The nanobody covered a largely helical surface of its target, a DUF1318 domain-containing protein from Sphingomonadales. Nonpolar side chains lay there among charged ones, bordered by loops and the end of the chain.

Target sequence: MIRFIKKSCFQSLSRTAFALGLTLATAAGAQGGDDILQSGLANGVIGEKIDGYMGFAKSPSSSIKASVDALNIKRRAAYTAEAAKRGVTVEEWAVAVGCKTLASRVQDGQFYALADGKWQKKSGPIALPSTCG

Starting nanobody: EVQLVESGGGLVQPGGSLRLSCAASGFGSHTIGMGWFRQAPGQEREFVAWILYILNKTYYSDSAKGRFTISRDNAKNTVYLQMNSLKPEDTGVYFCAKSSMNLNRLQISFSWGQGTQVTVSS

Predicted structure:
């Protein structure tokens, strides 16, 4: 979890060298499988969560579920690599990215969830917690 | 800048309880989390407990689970560590820590308190 924690937070995850996933998170609509993800976003089946991961606002088709699962695996790998560089936990880094995603990348009409897990449809700016900055 | 002030340490018998407090003062940036670490003489600092504020989730070391409880008072920018069933191996200096986010630079930084001594002995 914290830069000095070594046993519970960093042990198995921080030893893996992963490629950077930052462009993937920001350009997710341009990567492979993006037609399926865009359809799920447009239909309100999937949406962004403040914890940094994509979630299911409605029951997904198997193809949507597979695409979201693949995206979240790539995101976790990228978050793990960045968290290791910065000496923070993967969860803290993922939340920081989640704040930025909700502040700038979610479009009107798309669904999102804050920490309470309640799905909402974006209409105008999202009211982010003050801890997002 | 930001100062963290711990209090509530002391000498206690095994099986006893202590409640630590950590007040954050000064100009605060956007807090992601706060928590506690401890350090015994000759040892590295080890994790004890953490609150990740945005998700309102708590995390504990294996040695703290079931005995320690971390909580917060948002109005006072204060976190507490309730320590029950204390053992001699809990002896050490307890440090408060705070993590903060700069969203524009997407950076996380840490602040540390000076520590408060906890001694568990007969």
């Amino acid at each position: 979890m914290i830069r000095f924690i070594k046993k519970s937070c960093f042990q198995s995850l921080s030893r893996t060298a992963f490629a950077l996933g930052l462009t993937l998170a920001t350009a997710a609509g341009a990567q492979g499988g993006d037609d399926i993800l865009q359809s799920g976003l447009a239909n309100g089946v999937i949406g962004e969560k403040i914890d940094g991961y994509m979630g299911f606002a409605k029951s997904p088709s198997s193809s949507i579920k597979a695409s979201v699962d693949a995206l979240n695996i790539k995101r976790r790998a990228a978050y793990t690599a960045e968290a290791a560089k910065r000496g923070v936990t993967v969860e803290e880094w993922a939340v920081a990215v989640g704040c930025k995603t909700l502040a700038s990348r979610v479009q009107d009409g798309q669904f999102y969830a804050l920490a309470d897990g309640k799905w909402q449809k974006k209409s105008g700016p999202i009211a982010l917690p003050s801890t997002c900055g | 800048e930001v100062q963290l002030v711990e209090s509530g340490g002391g000498l206690v018998q095994p099986g006893g309880s202590l409640r630590l407090s950590c007040a954050a003062s000064g100009f605060g940036s956007h807090t992601i989390g706060m928590g506690w670490f401890r350090q015994a003489p000759g040892q590295e600092r080890e994790f004890v407990a953490w609150i990740l504020y945005i998700l309102n989730k708590t995390y504990y070391s294996d040695s703290a689970k079931g005995r320690f409880t971390i909580s917060r008072d948002n109005a006072k920018n204060t976190v507490y560590l309730q320590m029950n069933s204390l053992k001699p191996e809990d002896t050490g200096v307890y440090f408060c820590a705070k993590s903060s986010m700069n969203l524009n630079r997407l950076q996380i930084s840490f602040s540390w308190g000076q520590g408060t001594q906890v001694t568990v002995s007969s």

All structures and effects on binding were computed with a model, and none was measured. Residues are numbered sequentially along each chain, not by an antibody scheme.

At the start, the binder's CDR3 loop lay across the target helix bearing Trp93, Ala96 and Cys99, while CDR2 covered target Val95 and CDR1 reached the target's C-terminus. Binder Trp50 and Ser99 hydrogen-bonded to target Glu92. Each step altered the parent, meaning the best design so far.

## Step 1: Position 103

The first replacement was leucine 103 to glutamate, in CDR3. The leucine had rested against target Cys99, Lys100 and Gly133. Predicted binding was weaker, and the parent stayed. No reliable pose emerged, but burying a carboxylate probably cost more than the nearby lysine could repay.

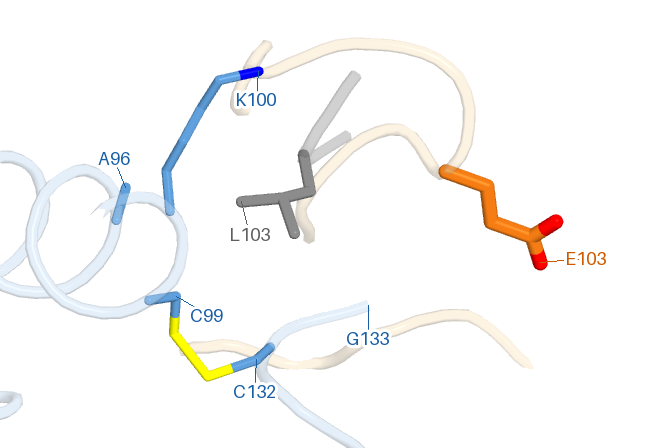
Leucine 103 (gray) to glutamate (orange) is overlaid on the parent's pose, with target Cys99, Lys100 and Gly133 in blue. In every panel, a dashed line is a polar contact in that particular model; the description keeps to bonds found in a majority of the models.

## Step 2: Positions 33 and 55

Glycine 33 to aspartate in CDR1 accompanied leucine 55 to valine in CDR2. The glycine had grazed target Glu92, and the leucine had covered target Asp51 and Val95. Predicted affinity was far lower, and both were discarded. The complex could not be modelled with confidence. Aspartate may have repelled target Glu92, or valine may have been too short.

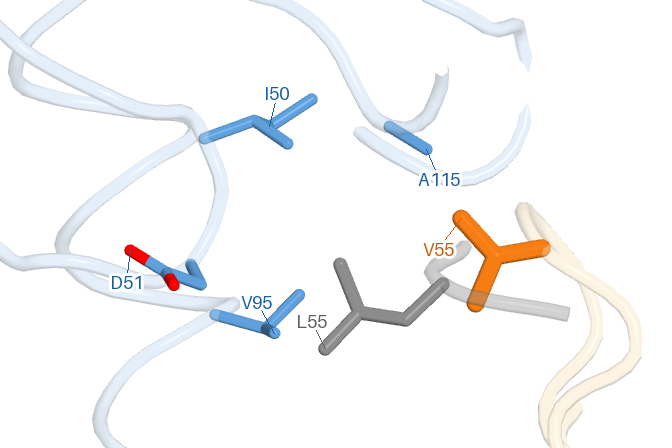
Leucine 55 to valine is superimposed on the parent's pose beside target Asp51 and Val95.

## Step 3: Positions 30 and 54

This step combined histidine 30 to phenylalanine with isoleucine 54 to leucine. The CDR1 histidine had hydrogen-bonded to the backbone of target Ser130 and touched Gly133; the CDR2 isoleucine had met target Ile50, Val95 and Thr131. The pair gave weaker predicted binding and was dropped. Its placement was uncertain, leaving a lost hydrogen bond and altered branching as possible causes.

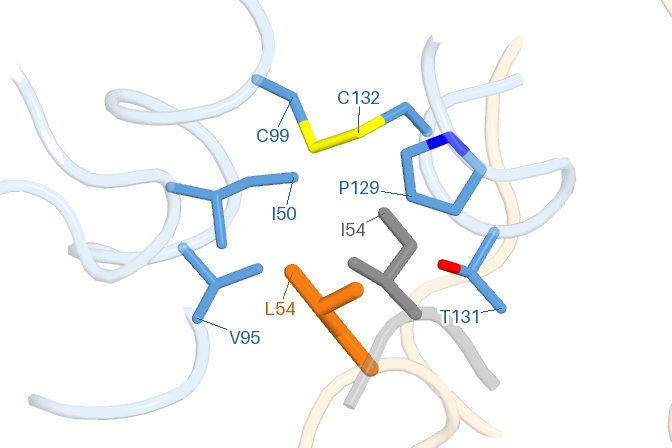
Isoleucine 54 to leucine appears among target Ile50, Val95 and Thr131.

## Step 4: Position 108

Isoleucine 108 to proline changed a CDR3 residue seated against target Val88, Glu92, Trp93 and Ala96. Predicted affinity was lower, so isoleucine remained. The new contacts could not be trusted, but proline offers less nonpolar surface and restricts the backbone, and either could have disturbed the fit.

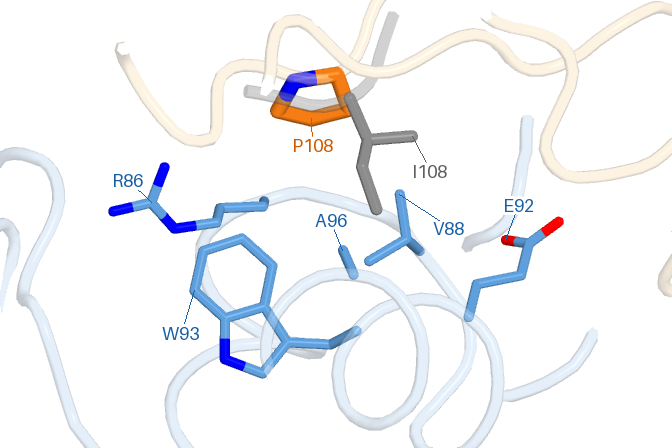
Isoleucine 108 to proline is shown with target Val88, Trp93 and Ala96.

## Step 5: Positions 54 and 59

CDR2 received isoleucine 54 to tryptophan and tyrosine 59 to arginine. The isoleucine had nestled among target Ile50, Val95 and Thr131, whereas the tyrosine had only brushed target Glu91. Binding was predicted to be weaker, and the parent was retained. No dependable structure showed whether the bulky indole or the new charge was responsible.

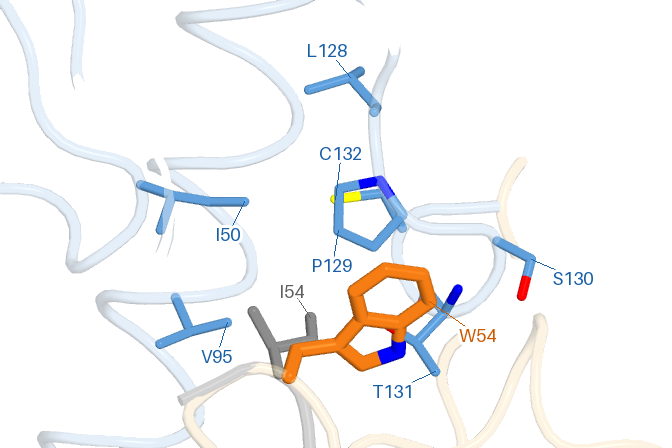
Isoleucine 54 to tryptophan is laid onto the parent's pose near target Ile50, Val95 and Thr131.

## Step 6: Positions 53 and 103

Tyrosine 53 to asparagine was paired with leucine 103 to phenylalanine. The CDR2 tyrosine had lacked a lasting contact, while the leucine had touched target Cys99, Lys100 and Gly133. With predicted affinity lower, neither was kept. The binding geometry was unresolved; a rigid ring may have fitted poorly, or the tyrosine may have supported its own loop.

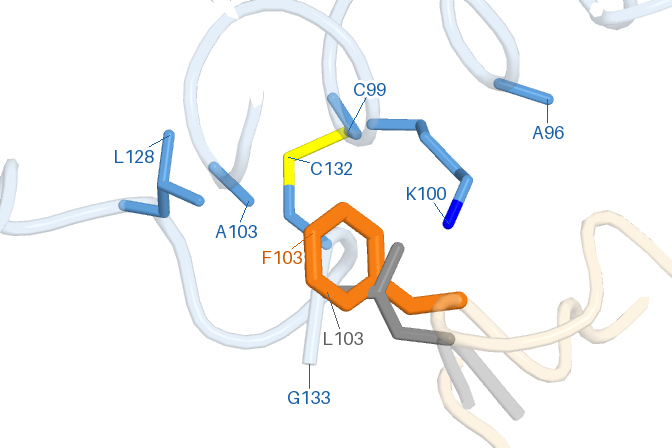
Leucine 103 to phenylalanine is drawn beside target Cys99, Lys100 and Gly133.

## Step 7: Positions 106 and 110

In CDR3, leucine 106 to glutamine came with phenylalanine 110 to tryptophan. The leucine had covered target Trp93, Ala96 and Val97, and the phenylalanine target Ile2 and Val88. Predicted binding was weaker, leaving the parent in place. The variant had no convincing pose. A polar amide on a nonpolar patch was one plausible penalty, and an oversized ring another.

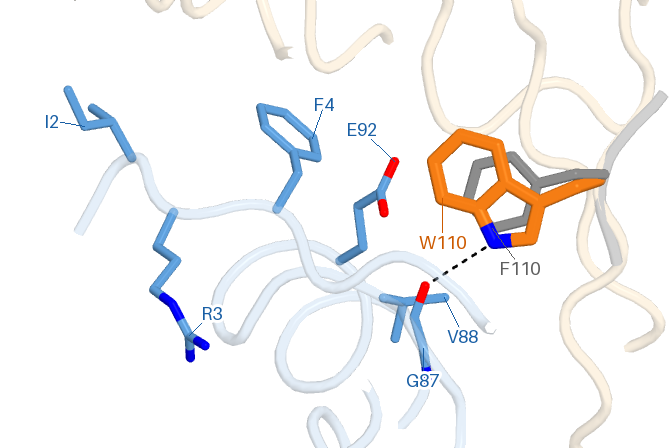
Phenylalanine 110 to tryptophan appears with target Ile2 and Val88.

## Step 8: Position 103

Leucine 103 to isoleucine moved the branch point of the side chain facing target Cys99, Lys100 and Gly133. Predicted affinity was about the same, and the parent stayed. Isoleucine preserved those contacts and added target Cys132, while binder Phe37 lost touch with target Ile5. The site apparently accepted either isomer.

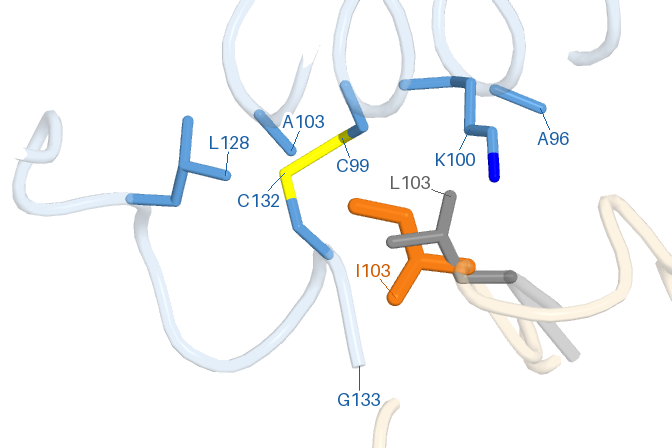
Leucine 103 to isoleucine is shown against target Cys99, Lys100, Cys132 and Gly133.

## Step 9: Position 103

Leucine 103 to proline altered the same contact with target Cys99, Lys100 and Gly133. The replacement weakened predicted binding and was set aside. Although the binder could not be placed reliably, proline probably lacked the reach of leucine and isoleucine, or bent CDR3 unfavorably.

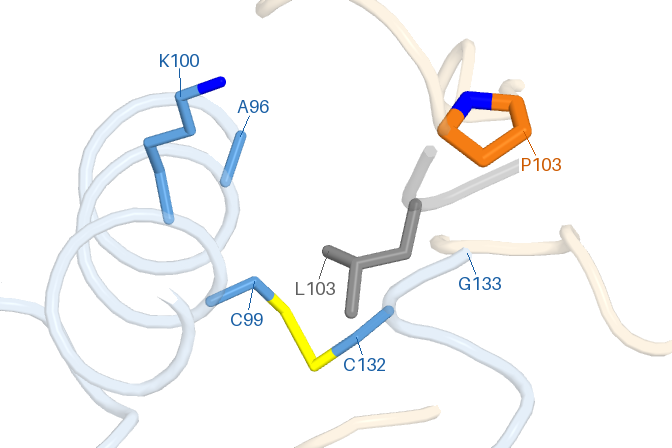
Leucine 103 to proline is pictured near target Cys99, Lys100 and Gly133.

## Step 10: Positions 33 and 108

Glycine 33 to arginine was joined by isoleucine 108 to methionine. The glycine had scarcely reached target Glu92, which the isoleucine had contacted along with Val88, Trp93 and Ala96. Predicted affinity fell, and the parent was kept. The pose was doubtful. Perhaps position 33 had little room for a side chain of either charge, although flexible methionine could also have packed less well.

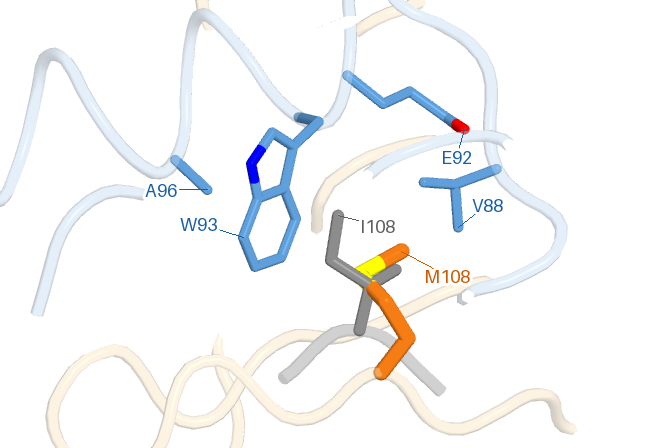
Isoleucine 108 to methionine appears among target Val88, Glu92, Trp93 and Ala96.

## Step 11: Position 59

Tyrosine 59 to arginine was now made alone, at its glancing contact with target Glu91. Predicted binding was essentially unchanged, so tyrosine remained. Arginine brushed target Thr89 and Glu91, and binder Lys57 gained a salt bridge to that glutamate. This tolerance suggested a peripheral position and pointed to Trp54 as the binder's liability in step 5.

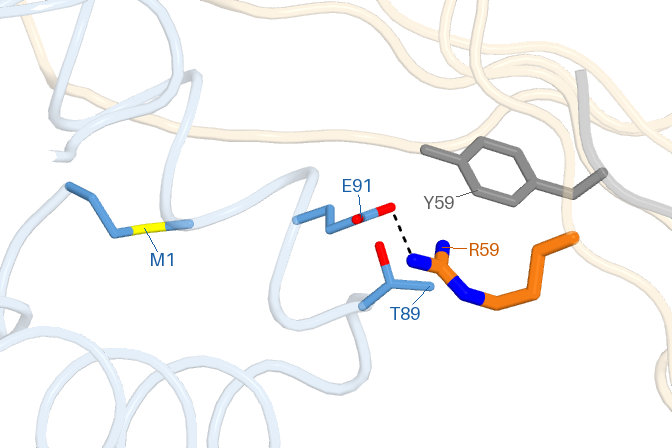
Tyrosine 59 to arginine is drawn with target Thr89 and Glu91.

## Step 12: Positions 30 and 103

Histidine 30 to glycine was combined with leucine 103 to isoleucine. The histidine had engaged the target's Ser130 backbone and Gly133, and the leucine target Cys99, Lys100 and Gly133. Predicted affinity was higher, and this variant became the parent.

Glycine made a backbone-to-backbone hydrogen bond with target Ser130, isoleucine added target Cys132, and binder Tyr53 settled against target Thr131. Since the isoleucine alone had been neutral, glycine probably made the difference, perhaps by letting CDR1 conform to the target's tail.

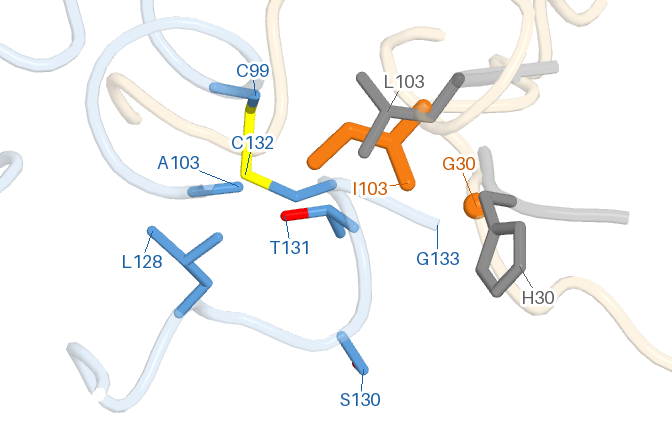
Histidine 30 to glycine and leucine 103 to isoleucine are shown with target Cys99, Ser130, Thr131 and Cys132.

## Step 13: Position 31

Threonine 31 to leucine changed a CDR1 residue that had just skimmed target Thr131. Predicted binding was weaker, and threonine was retained. Leucine made the same marginal contact, while binder Ile54 gained one with target Pro129. These contacts did not explain the decline.

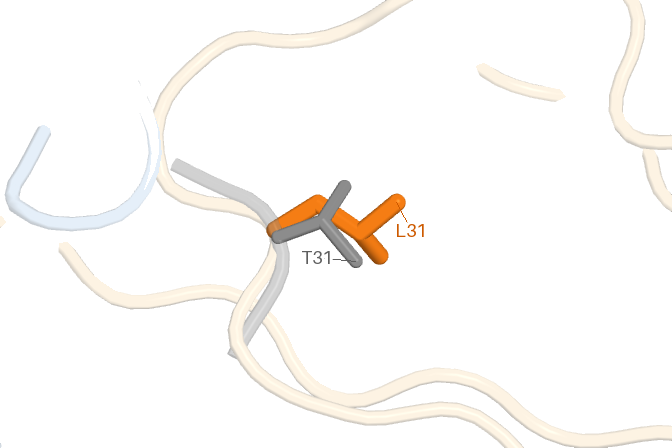
Threonine 31 to leucine is shown with the parent laid onto the new pose and no target residue near enough to draw.

## Step 14: Positions 99 and 101

CDR3 received serine 99 to glutamate and methionine 101 to isoleucine. The serine had hydrogen-bonded to target Glu92, and the methionine had lain on target Ala96, Cys99 and Cys132. Predicted affinity was much lower, and both were rejected. No trustworthy complex resulted. Exchanging a hydrogen-bond donor for a like charge beside target Glu92 was probably costly, though isoleucine's branching could have contributed.

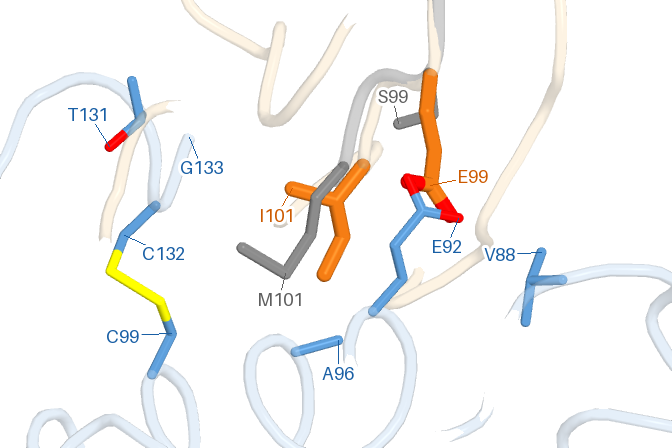
Serine 99 to glutamate and methionine 101 to isoleucine are overlaid on the parent's pose near target Glu92, Ala96 and Cys99.

## Step 15: Position 101

Methionine 101 to leucine changed only the side chain lying on target Ala96, Cys99 and Cys132. Stronger predicted binding made this the new parent. Leucine touched the same residues, so the gain may have come from a closer fit, or from having less flexibility to lose on binding.

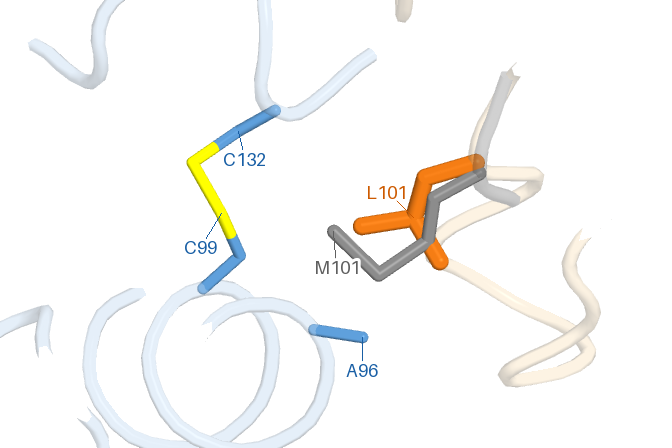
Methionine 101 to leucine appears beside target Ala96, Cys99 and Cys132, with the parent laid onto the new pose.

## Step 16: Positions 54 and 108

Isoleucine 54 to asparagine accompanied isoleucine 108 to leucine. In this parent, the former had touched target Ile50, Val95 and Thr131, and the latter target Val88, Trp93 and Ala96. Predicted affinity was lower, and neither was carried forward.

Asparagine kept target Val95 and hydrogen-bonded to Thr131 but lost Ile50. Leucine traded target Ala96 for Glu92, and binder Ile103 picked up target Cys132. The new interactions apparently did not make up for the nonpolar packing lost.

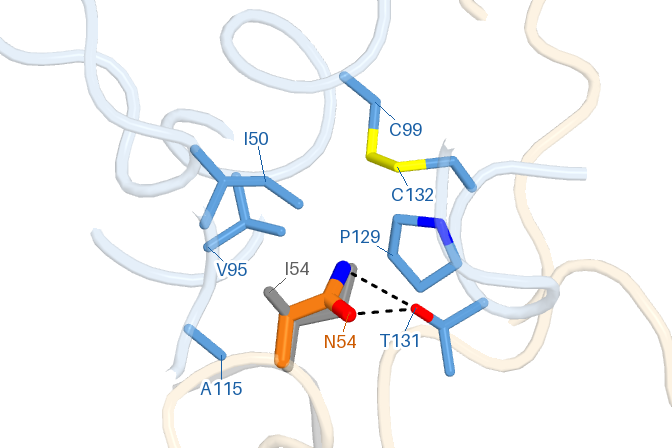
Isoleucine 54 to asparagine is drawn among target Ile50, Val95 and Thr131.

## Step 17: Positions 55 and 103

Leucine 55 to phenylalanine was paired with isoleucine 103 to leucine. The outgoing leucine had covered target Asp51 and Val95, and the isoleucine target Cys99 and Lys100. Predicted binding was stronger, and both replacements were kept.

Both positions held their contacts, and binder Phe55 and Ile54 also reached target Ala115. Binder Thr31 gained a backbone hydrogen bond to target Thr131, and binder Trp50 pressed against target Glu92. Meanwhile, binder Gly30 and Tyr53 lost their links to target Ser130 and Thr131, respectively. Given the neutral exchange in step 8, the broader aromatic ring was the likelier cause, although it was never tested alone.

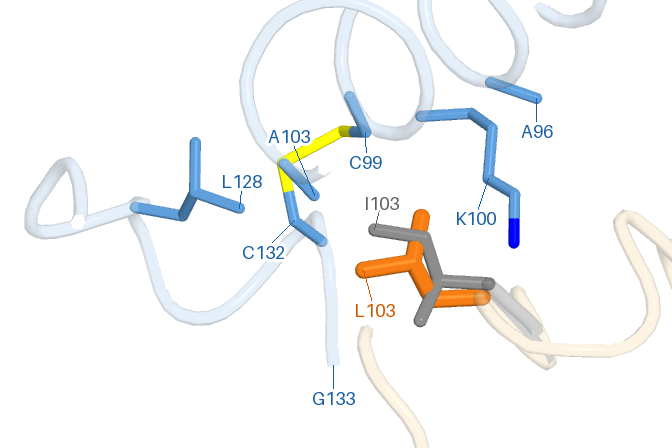
Isoleucine 103 to leucine is shown beside target Cys99 and Lys100.

## The resulting design

The best design came from step 17, with predicted binding far stronger than at the start. It carried histidine 30 to glycine, leucine 55 to phenylalanine and methionine 101 to leucine, while position 103 had returned to leucine.

Final nanobody: EVQLVESGGGLVQPGGSLRLSCAASGFGSGTIGMGWFRQAPGQEREFVAWILYIFNKTYYSDSAKGRFTISRDNAKNTVYLQMNSLKPEDTGVYFCAKSSLNLNRLQISFSWGQGTQVTVSS

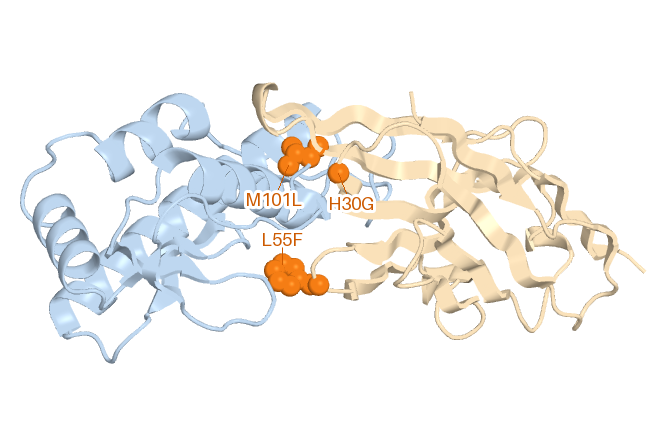
The whole final complex shows the target in pale blue and the binder in pale orange, with side chains that differ from the start as orange spheres.

The predictions favored aliphatic CDR3 side chains along the target helix: binder Leu101, Leu106 and Ile108, with leucine or isoleucine at 103. In CDR2, they favored Ile54 and Phe55 over target Val95 and Ala115. Polar partners completed the modelled interface, with binder Trp50 and Ser99 donating hydrogen bonds to target Glu92, and binder Lys57 and Tyr59 engaging target Glu91. In CDR1, glycine at 30 and threonine at 31 were preferred.

The predictions disfavored proline at binder positions 103 and 108, glutamate at 103 and probably tryptophan at 54. Less certainly, because the evidence came from paired replacements, they also argued against polar amides at 54 and 106 and charged side chains at 33. Both of the largest losses in predicted affinity involved a new acidic side chain near target Glu92.